User: The target is a carboxymuconolactone decarboxylase family protein from Glutamicibacter arilaitensis.

Target sequence: MSDRTAELINLRVSQINGCAYCLDLHARKALGASETLQRITLLRAWDECGGLFTEEECAALAIAEAATDLPNPEERIAAVASARLVLSDEQVAAIQWIAIAMNAFNRISILLRHPVKERELS

Starting nanobody: EVQLLESGGGLVQAGDSLRLSCAASGRTYHVVATGWFRQAPGKEREFVAAITRSLERTYYADSVKGRFTISRDNAKNTVYLQMNSLKPEDTAIYYCAAIRLGKGGIVDDEADYDYWGQGTQVTVSS

Co-folded model of the target and the binder:
Amino acid sequence: MSDRTAELINLRVSQINGCAYCLDLHARKALGASETLQRITLLRAWDECGGLFTEEECAALAIAEAATDLPNPEERIAAVASARLVLSDEQVAAIQWIAIAMNAFNRISILLRHPVKERELS
Amino acid sequence: EVQLLESGGGLVQAGDSLRLSCAASGRTYHVVATGWFRQAPGKEREFVAAITRSLERTYYADSVKGRFTISRDNAKNTVYLQMNSLKPEDTAIYYCAAIRLGKGGIVDDEADYDYWGQGTQVTVSS
């Protein structure tokens, strides 16, 4: 899985959970992995963006949202089953683990109240 | 949202071939699979064939394997069902349907399809 796709998952999970520290960190990592401001800004609305996100990226984000929001069983099952029409089993497993790990990091950062520091302009 | 328009149905003789088309328009970027279902008079609607967009995997009901071929043209947002060696039991209304990302992924279960066309009649005389 590419670093760019992993950072999309990290950012989307962090958006849902409201982890300011993780959003700050992973926005910088995403830009370093050739992400664009447009895609980062629109990520919370990825489902409305047409072809701005690839079919594989959209499938990854659907899994990440399901793993984070834990909607009712019907919705969770549908999200993963429809993503498997786009992604290999290995890709699905990797995405699930990335999303689960980011949920854990979000919880750690939130509960420990990790601060976001204002950056100096230079 | 997504509109599906079937075409290519008609009346043919047993042993003939026919090609159905399903043209998709609208917000098609989240369509991950397209399938064909059919309903003969007095029977339940049944799965015929499906194709995924990304991996181009194909699926067929046992009753049509070897006779029907599903394919797609990404440039035209169109999926085709080539029906060869038609039999009278293939007579039915054929429906195109599509799965949206986020709604089921079992390609032979009609409940997993979010968008449906109006259907096109195929009649195979003996």

Reply: All structures and binding outcomes here are computed predictions, not experimental measurements.

User: Numbering each chain sequentially, what happens with histidine in place of Arg27 and glutamine in place of His30, in the binder's CDR1?

Reply: This mutant is predicted to bind more weakly than the starting design, which remains the incumbent. Arg27 loses its salt bridge to target Glu48. His30 rests against target Trp46, Asp47 and Cys58 and hydrogen-bonds to Asp47, whereas glutamine only grazes Asp47. Binder Arg100 also loses its bridge to Asp47, so poorer pairing with this acidic patch is the likely cost.

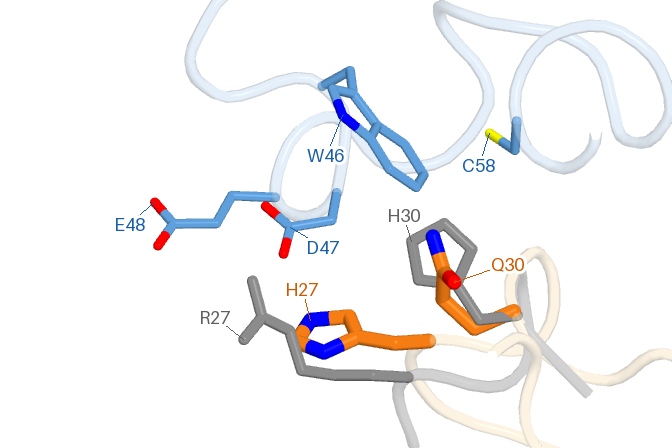
His27 and Gln30 near target Trp46, Asp47 and Glu48, with old side chains gray, new ones orange and target residues blue. The close-ups each come from a single predicted structure, whose polar contacts are dashed; only those that persist from model to model count as bonds in the text.

User: What about threonine in place of Lys103 and tyrosine in place of Gly104, in CDR3?

Reply: The calculation strongly disfavors the pair. Both original residues lightly touch target Ala78 and Ser82, and the mutant cannot be placed reliably. Tyrosine may be too bulky so near that helix, though its effect is not separated from threonine's.

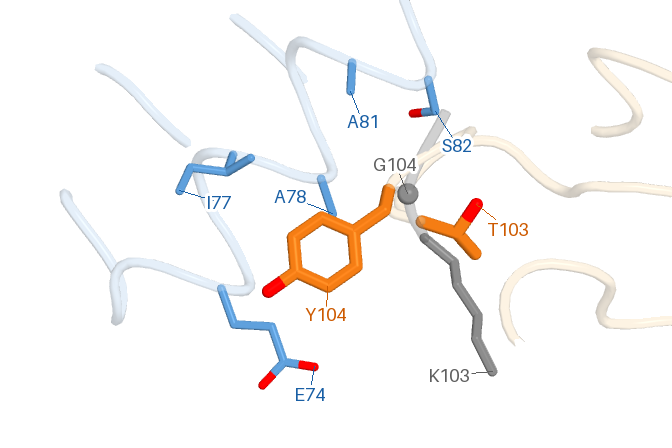
Thr103 and Tyr104 near target Ala78, Ala81 and Ser82.

User: And lysine in place of Ser54 with glutamate in place of Leu55, in CDR2?

Reply: Weaker binding is predicted. Lysine keeps serine's contact with target Val86 and adds a salt bridge to target Glu56, but the new glutamate gives up leucine's packing on Val86 and finds no lasting partner. Losing that hydrophobic contact may outweigh the added charge pair.

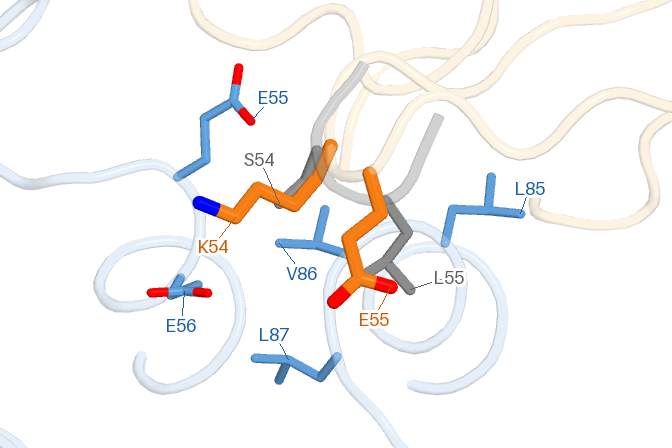
Binder Lys54 and Glu55 near target Glu55, Glu56 and Val86.

User: How does phenylalanine in place of Tyr29 fare alongside valine in place of Leu101?

Reply: The mutant is predicted to bind far more weakly. In the incumbent, Tyr29 of CDR1 touches target Gly50, while Leu101 of CDR3 nestles among target Trp46, Cys58, Ala59, Ala62 and Ser82. The mutant has no dependable pose. Valine may be too short for that largely hydrophobic pocket, although both positions change at once.

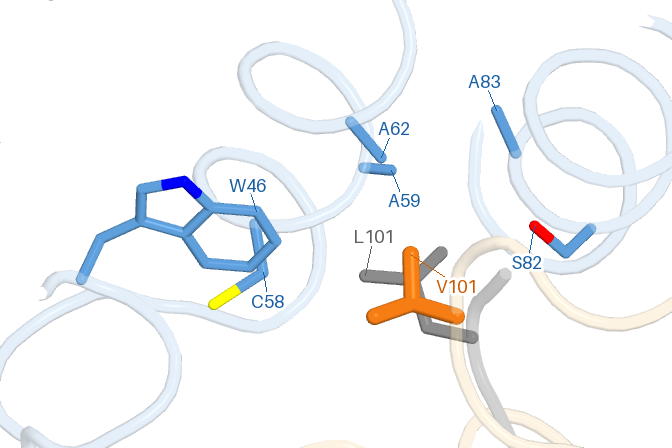
Valine in place of Leu101, near target Trp46, Cys58 and Ala62.

User: What of tyrosine in place of Val32 and tryptophan in place of Leu101?

Reply: These are heavily disfavored by the calculation. Val32 in CDR1 normally lies against target Leu85 and Val86. With large rings there and in the Leu101 pocket, no convincing complex emerges, perhaps because one or both sites are overfilled.

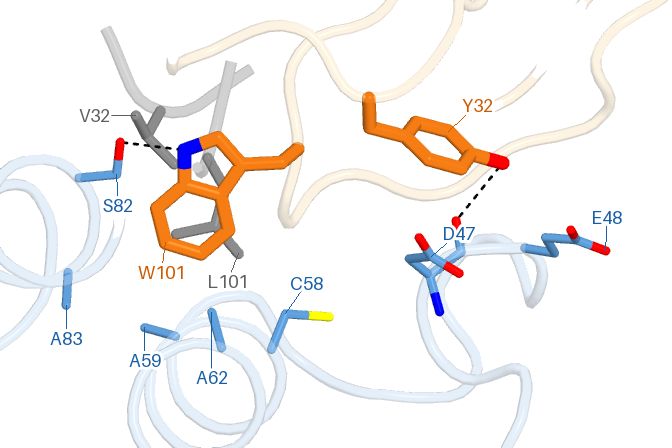
Tyr32 and Trp101 with target Asp47, Cys58, Ala62 and Ser82.

User: Suppose the binder has glycine in place of Ala33 and serine in place of Gly105?

Reply: Predicted binding is much weaker. Position 33 in CDR1 loses its faint contact with target Leu85. In CDR3, serine presses on target Ala81, where glycine only skims the helix. Binder Thr52 gains a hydrogen bond to the Leu85 backbone, but target Asp47 loses a hydrogen bond from His30 and its bridge to Arg100. The loops may shift at the expense of those polar contacts.

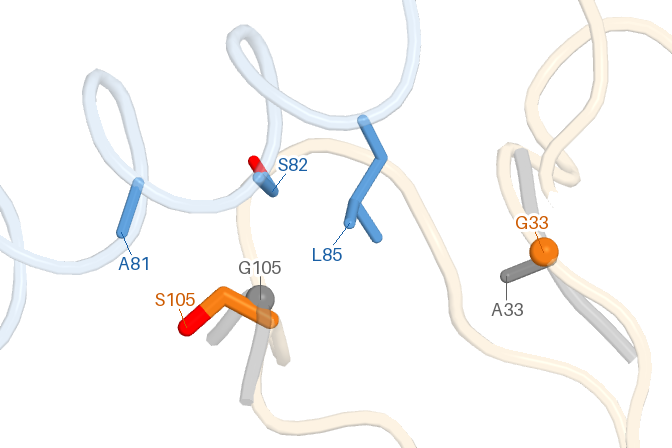
Gly33 and Ser105 near target Ala81, Ser82 and Leu85.

User: What comes of phenylalanine in place of Tyr29 with lysine in place of Arg53?

Reply: This mutant is predicted to bind more tightly and becomes the incumbent, carrying both substitutions forward. Where tyrosine packs only on target Gly50, phenylalanine also reaches Gly51, Thr54 and Cys58. In CDR2, lysine merely brushes target Glu55, arginine's salt-bridge partner, and binder His30 loses its packing on target Trp46. A better-seated ring without the hydroxyl plausibly explains the gain, but neither substitution is tested alone.

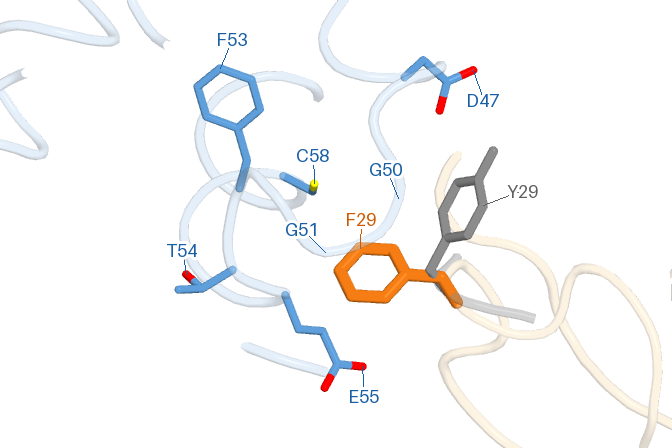
Phenylalanine in place of Tyr29, near target Gly50, Gly51, Thr54 and Cys58.

User: How about methionine in place of Ile99 and tryptophan in place of Lys103, in CDR3?

Reply: The calculation disfavors them by a wide margin. Methionine loosens isoleucine's contact with target Leu85, and tryptophan, like lysine, makes only glancing contacts. Binder Leu101 gains target Ala83, but a His30 hydrogen bond and the Arg100 bridge to target Asp47 disappear. The new side chains seem to disturb more than they add.

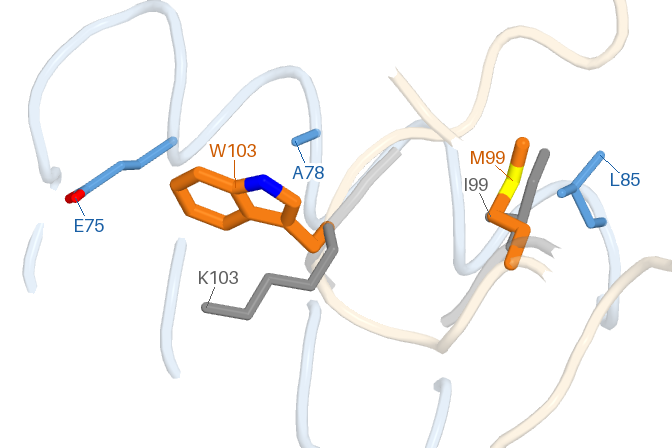
Met99 and Trp103 near target Glu75, Ala78 and Leu85.

User: And phenylalanine in place of Thr52 with tryptophan in place of Gly105?

Reply: This pair is expected to bind far more weakly. Thr52 of CDR2 sits against target Leu85, and Gly105 skims Ala81, Ser82 and Leu85 on the same helix. The mutant finds no reliable placement, suggesting too little room for at least one ring.

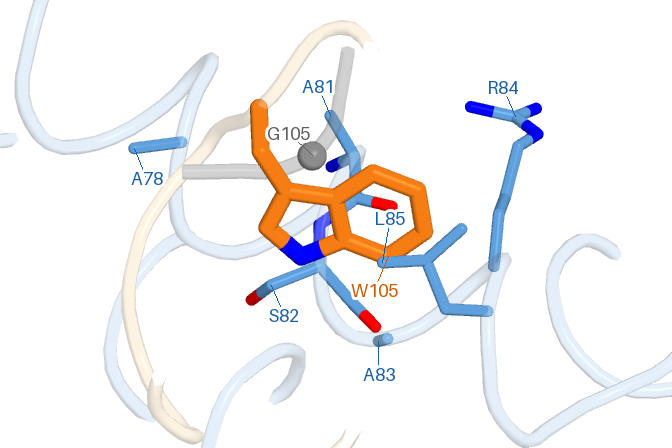
Tryptophan in place of Gly105, laid onto the earlier design's pose near target Ala81, Ser82 and Leu85.

User: What follows from tyrosine in place of Thr52 and isoleucine in place of Gly102?

Reply: The mutant is strongly disfavored by the calculation, and its pose is uncertain. In the incumbent, the backbone of Gly102 hydrogen-bonds to target Ser82. A branched side chain could obstruct that close approach, while tyrosine could crowd target Leu85.

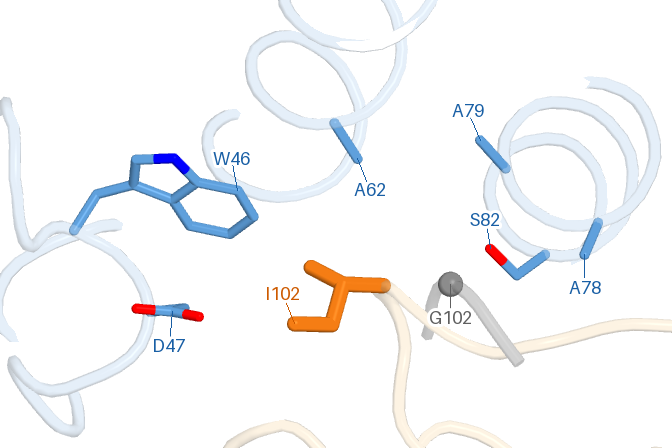
Isoleucine in place of Gly102, near target Trp46, Ala78 and Ser82.

User: What about glutamate in place of Leu101 and serine in place of Gly105?

Reply: Much weaker binding is predicted, with no trustworthy arrangement of the complex. Burying a charge in leucine's hydrophobic pocket would probably be costly. However, Ser105 also appears in an earlier disfavored mutant and may share the blame.

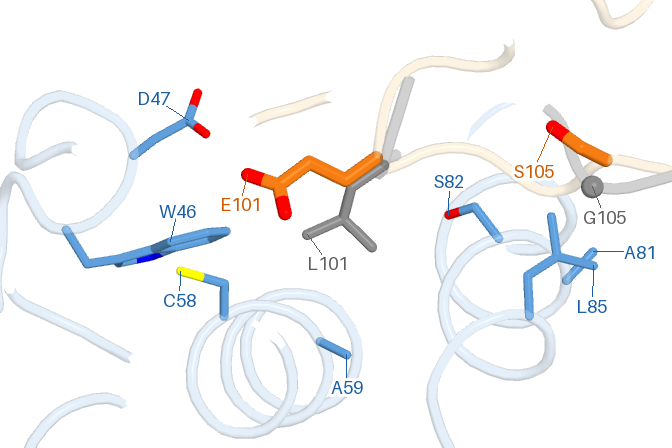
Glu101 and Ser105, laid onto the earlier design's pose near target Trp46, Cys58, Ala81 and Ser82.

User: How does the binder fare with tyrosine in place of Phe29 and glutamate in place of Arg100?

Reply: It is predicted to bind more weakly. Tyrosine stays on the target's Gly50 loop, trades Cys58 for Phe53, and hydrogen-bonds to the target backbone at Phe53 and Glu55. Glutamate forfeits arginine's bridge to target Asp47, and binder His30 loses a hydrogen bond to Asp47 while regaining Trp46. Since tyrosine remains well engaged, the charge reversal is the likelier cause.

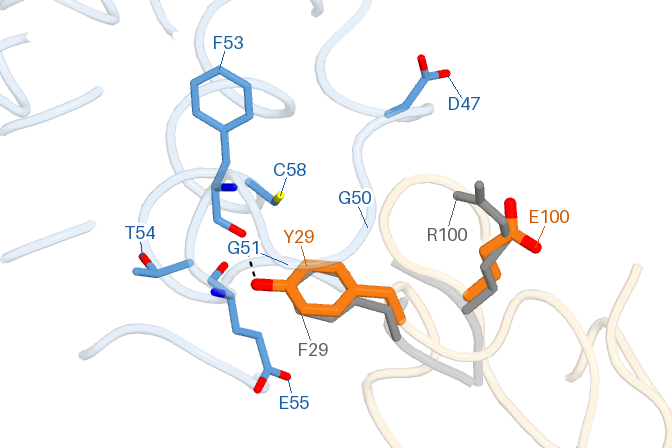
Tyr29 and Glu100 with target Asp47, Gly50, Phe53 and Glu55.

User: And tyrosine in place of both Lys53 and Gly104?

Reply: The calculation sharply disfavors this mutant. Lys53 lightly touches target Glu55, and Gly104 lies along the target helix around Ala81; with the tyrosines, no clear pose forms. Both mutants containing Tyr104 behave this way, which suggests crowding there without proving it.

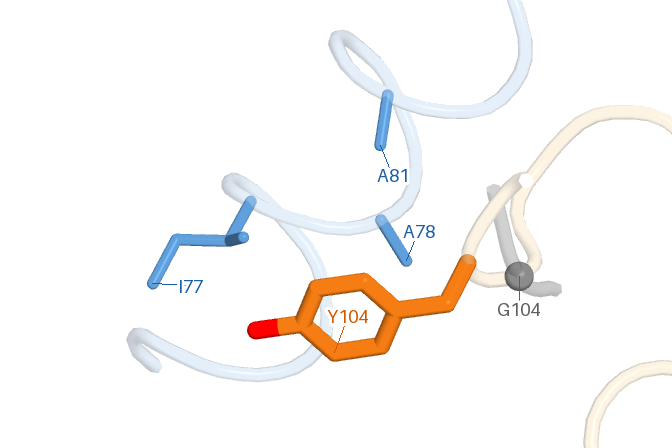
Tyrosine in place of Gly104, near target Ile77, Ala78 and Ala81.

User: What happens with leucine in place of Gly102 and tryptophan in place of Gly105?

Reply: Binding is predicted to be far weaker. The mutant cannot be positioned with confidence, so its contacts are unknown. The glycines probably let CDR3 lie close enough to bond with target Ser82, an approach that bulky side chains would hinder.

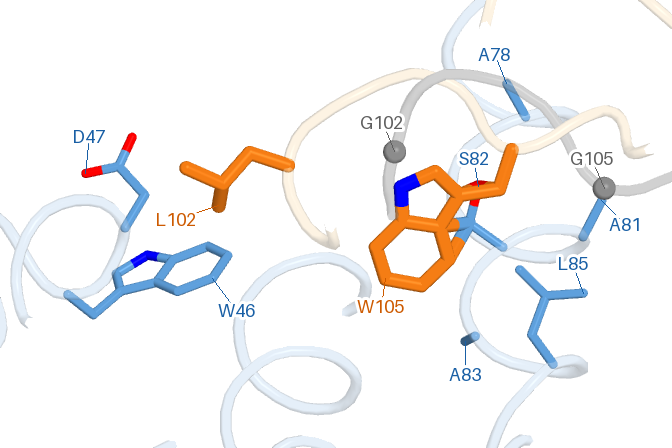
Leu102 and Trp105 near target Trp46, Ala81, Ser82 and Leu85.

User: What of proline in place of Glu110 and alanine in place of Asp114, in CDR3?

Reply: The calculation favors this mutant, making it the incumbent. Neither position holds a contact with the target before or after. Elsewhere, binder His30 regains target Trp46, and Gly104 adds a backbone-to-backbone hydrogen bond with target Ser82. Contacts at the substituted sites do not explain the gain. Proline may steady the loop, or shedding negative charge may help near an acidic surface.

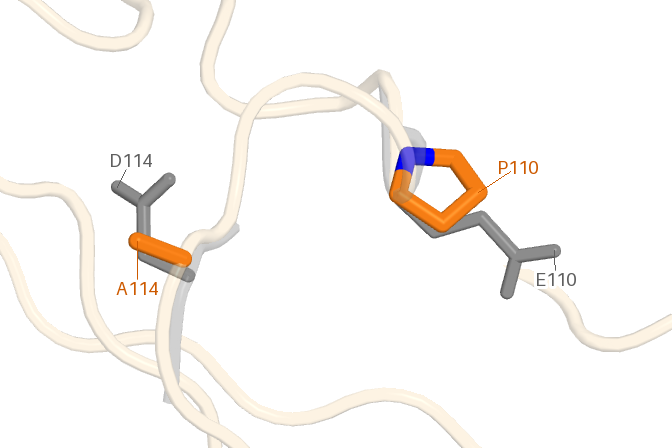
Pro110 and Ala114, with no target residue close enough to be drawn.

User: Which design comes out best overall?

Reply: The one carrying Phe29, Lys53, Pro110 and Ala114, which is predicted to bind far more tightly than the start. In its confidently modelled interface, Lys53 forms a salt bridge with target Glu55, and Ser54 hydrogen-bonds to the same residue.

Final nanobody: EVQLLESGGGLVQAGDSLRLSCAASGRTFHVVATGWFRQAPGKEREFVAAITKSLERTYYADSVKGRFTISRDNAKNTVYLQMNSLKPEDTAIYYCAAIRLGKGGIVDDPADYAYWGQGTQVTVSS

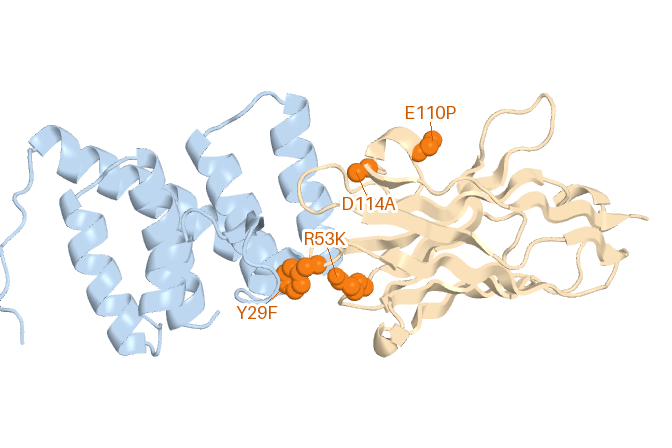
The whole final complex, with the target pale blue, the binder pale orange and side chains that differ from the start as orange spheres.

User: What does this target want from a binder?

Reply: The predictions favor hydrophobic side chains sized to their sites: leucine at 101 in the pocket by target Trp46 and Cys58, and phenylalanine at 29 on the target's Gly50 loop. Binder Val32, Thr52, Leu55, Ile99 and Val107 gather around target Leu85 and Val86.

They also favor partners for the target's acids: Arg27 for Glu48, His30 and Arg100 for Asp47, and a basic residue at 53 for Glu55. Glycines at 102, 104 and 105 appear to let CDR3 hug the target helix around Ser82, and uncharged residues at 110 and 114 may help indirectly.

The calculation disfavors mutants that enlarge those glycines, put rings at 32 or 52, resize Leu101, or place acids at binder positions 55, 100 or 101. Because every mutant carries paired substitutions, these preferences for individual positions remain inferences.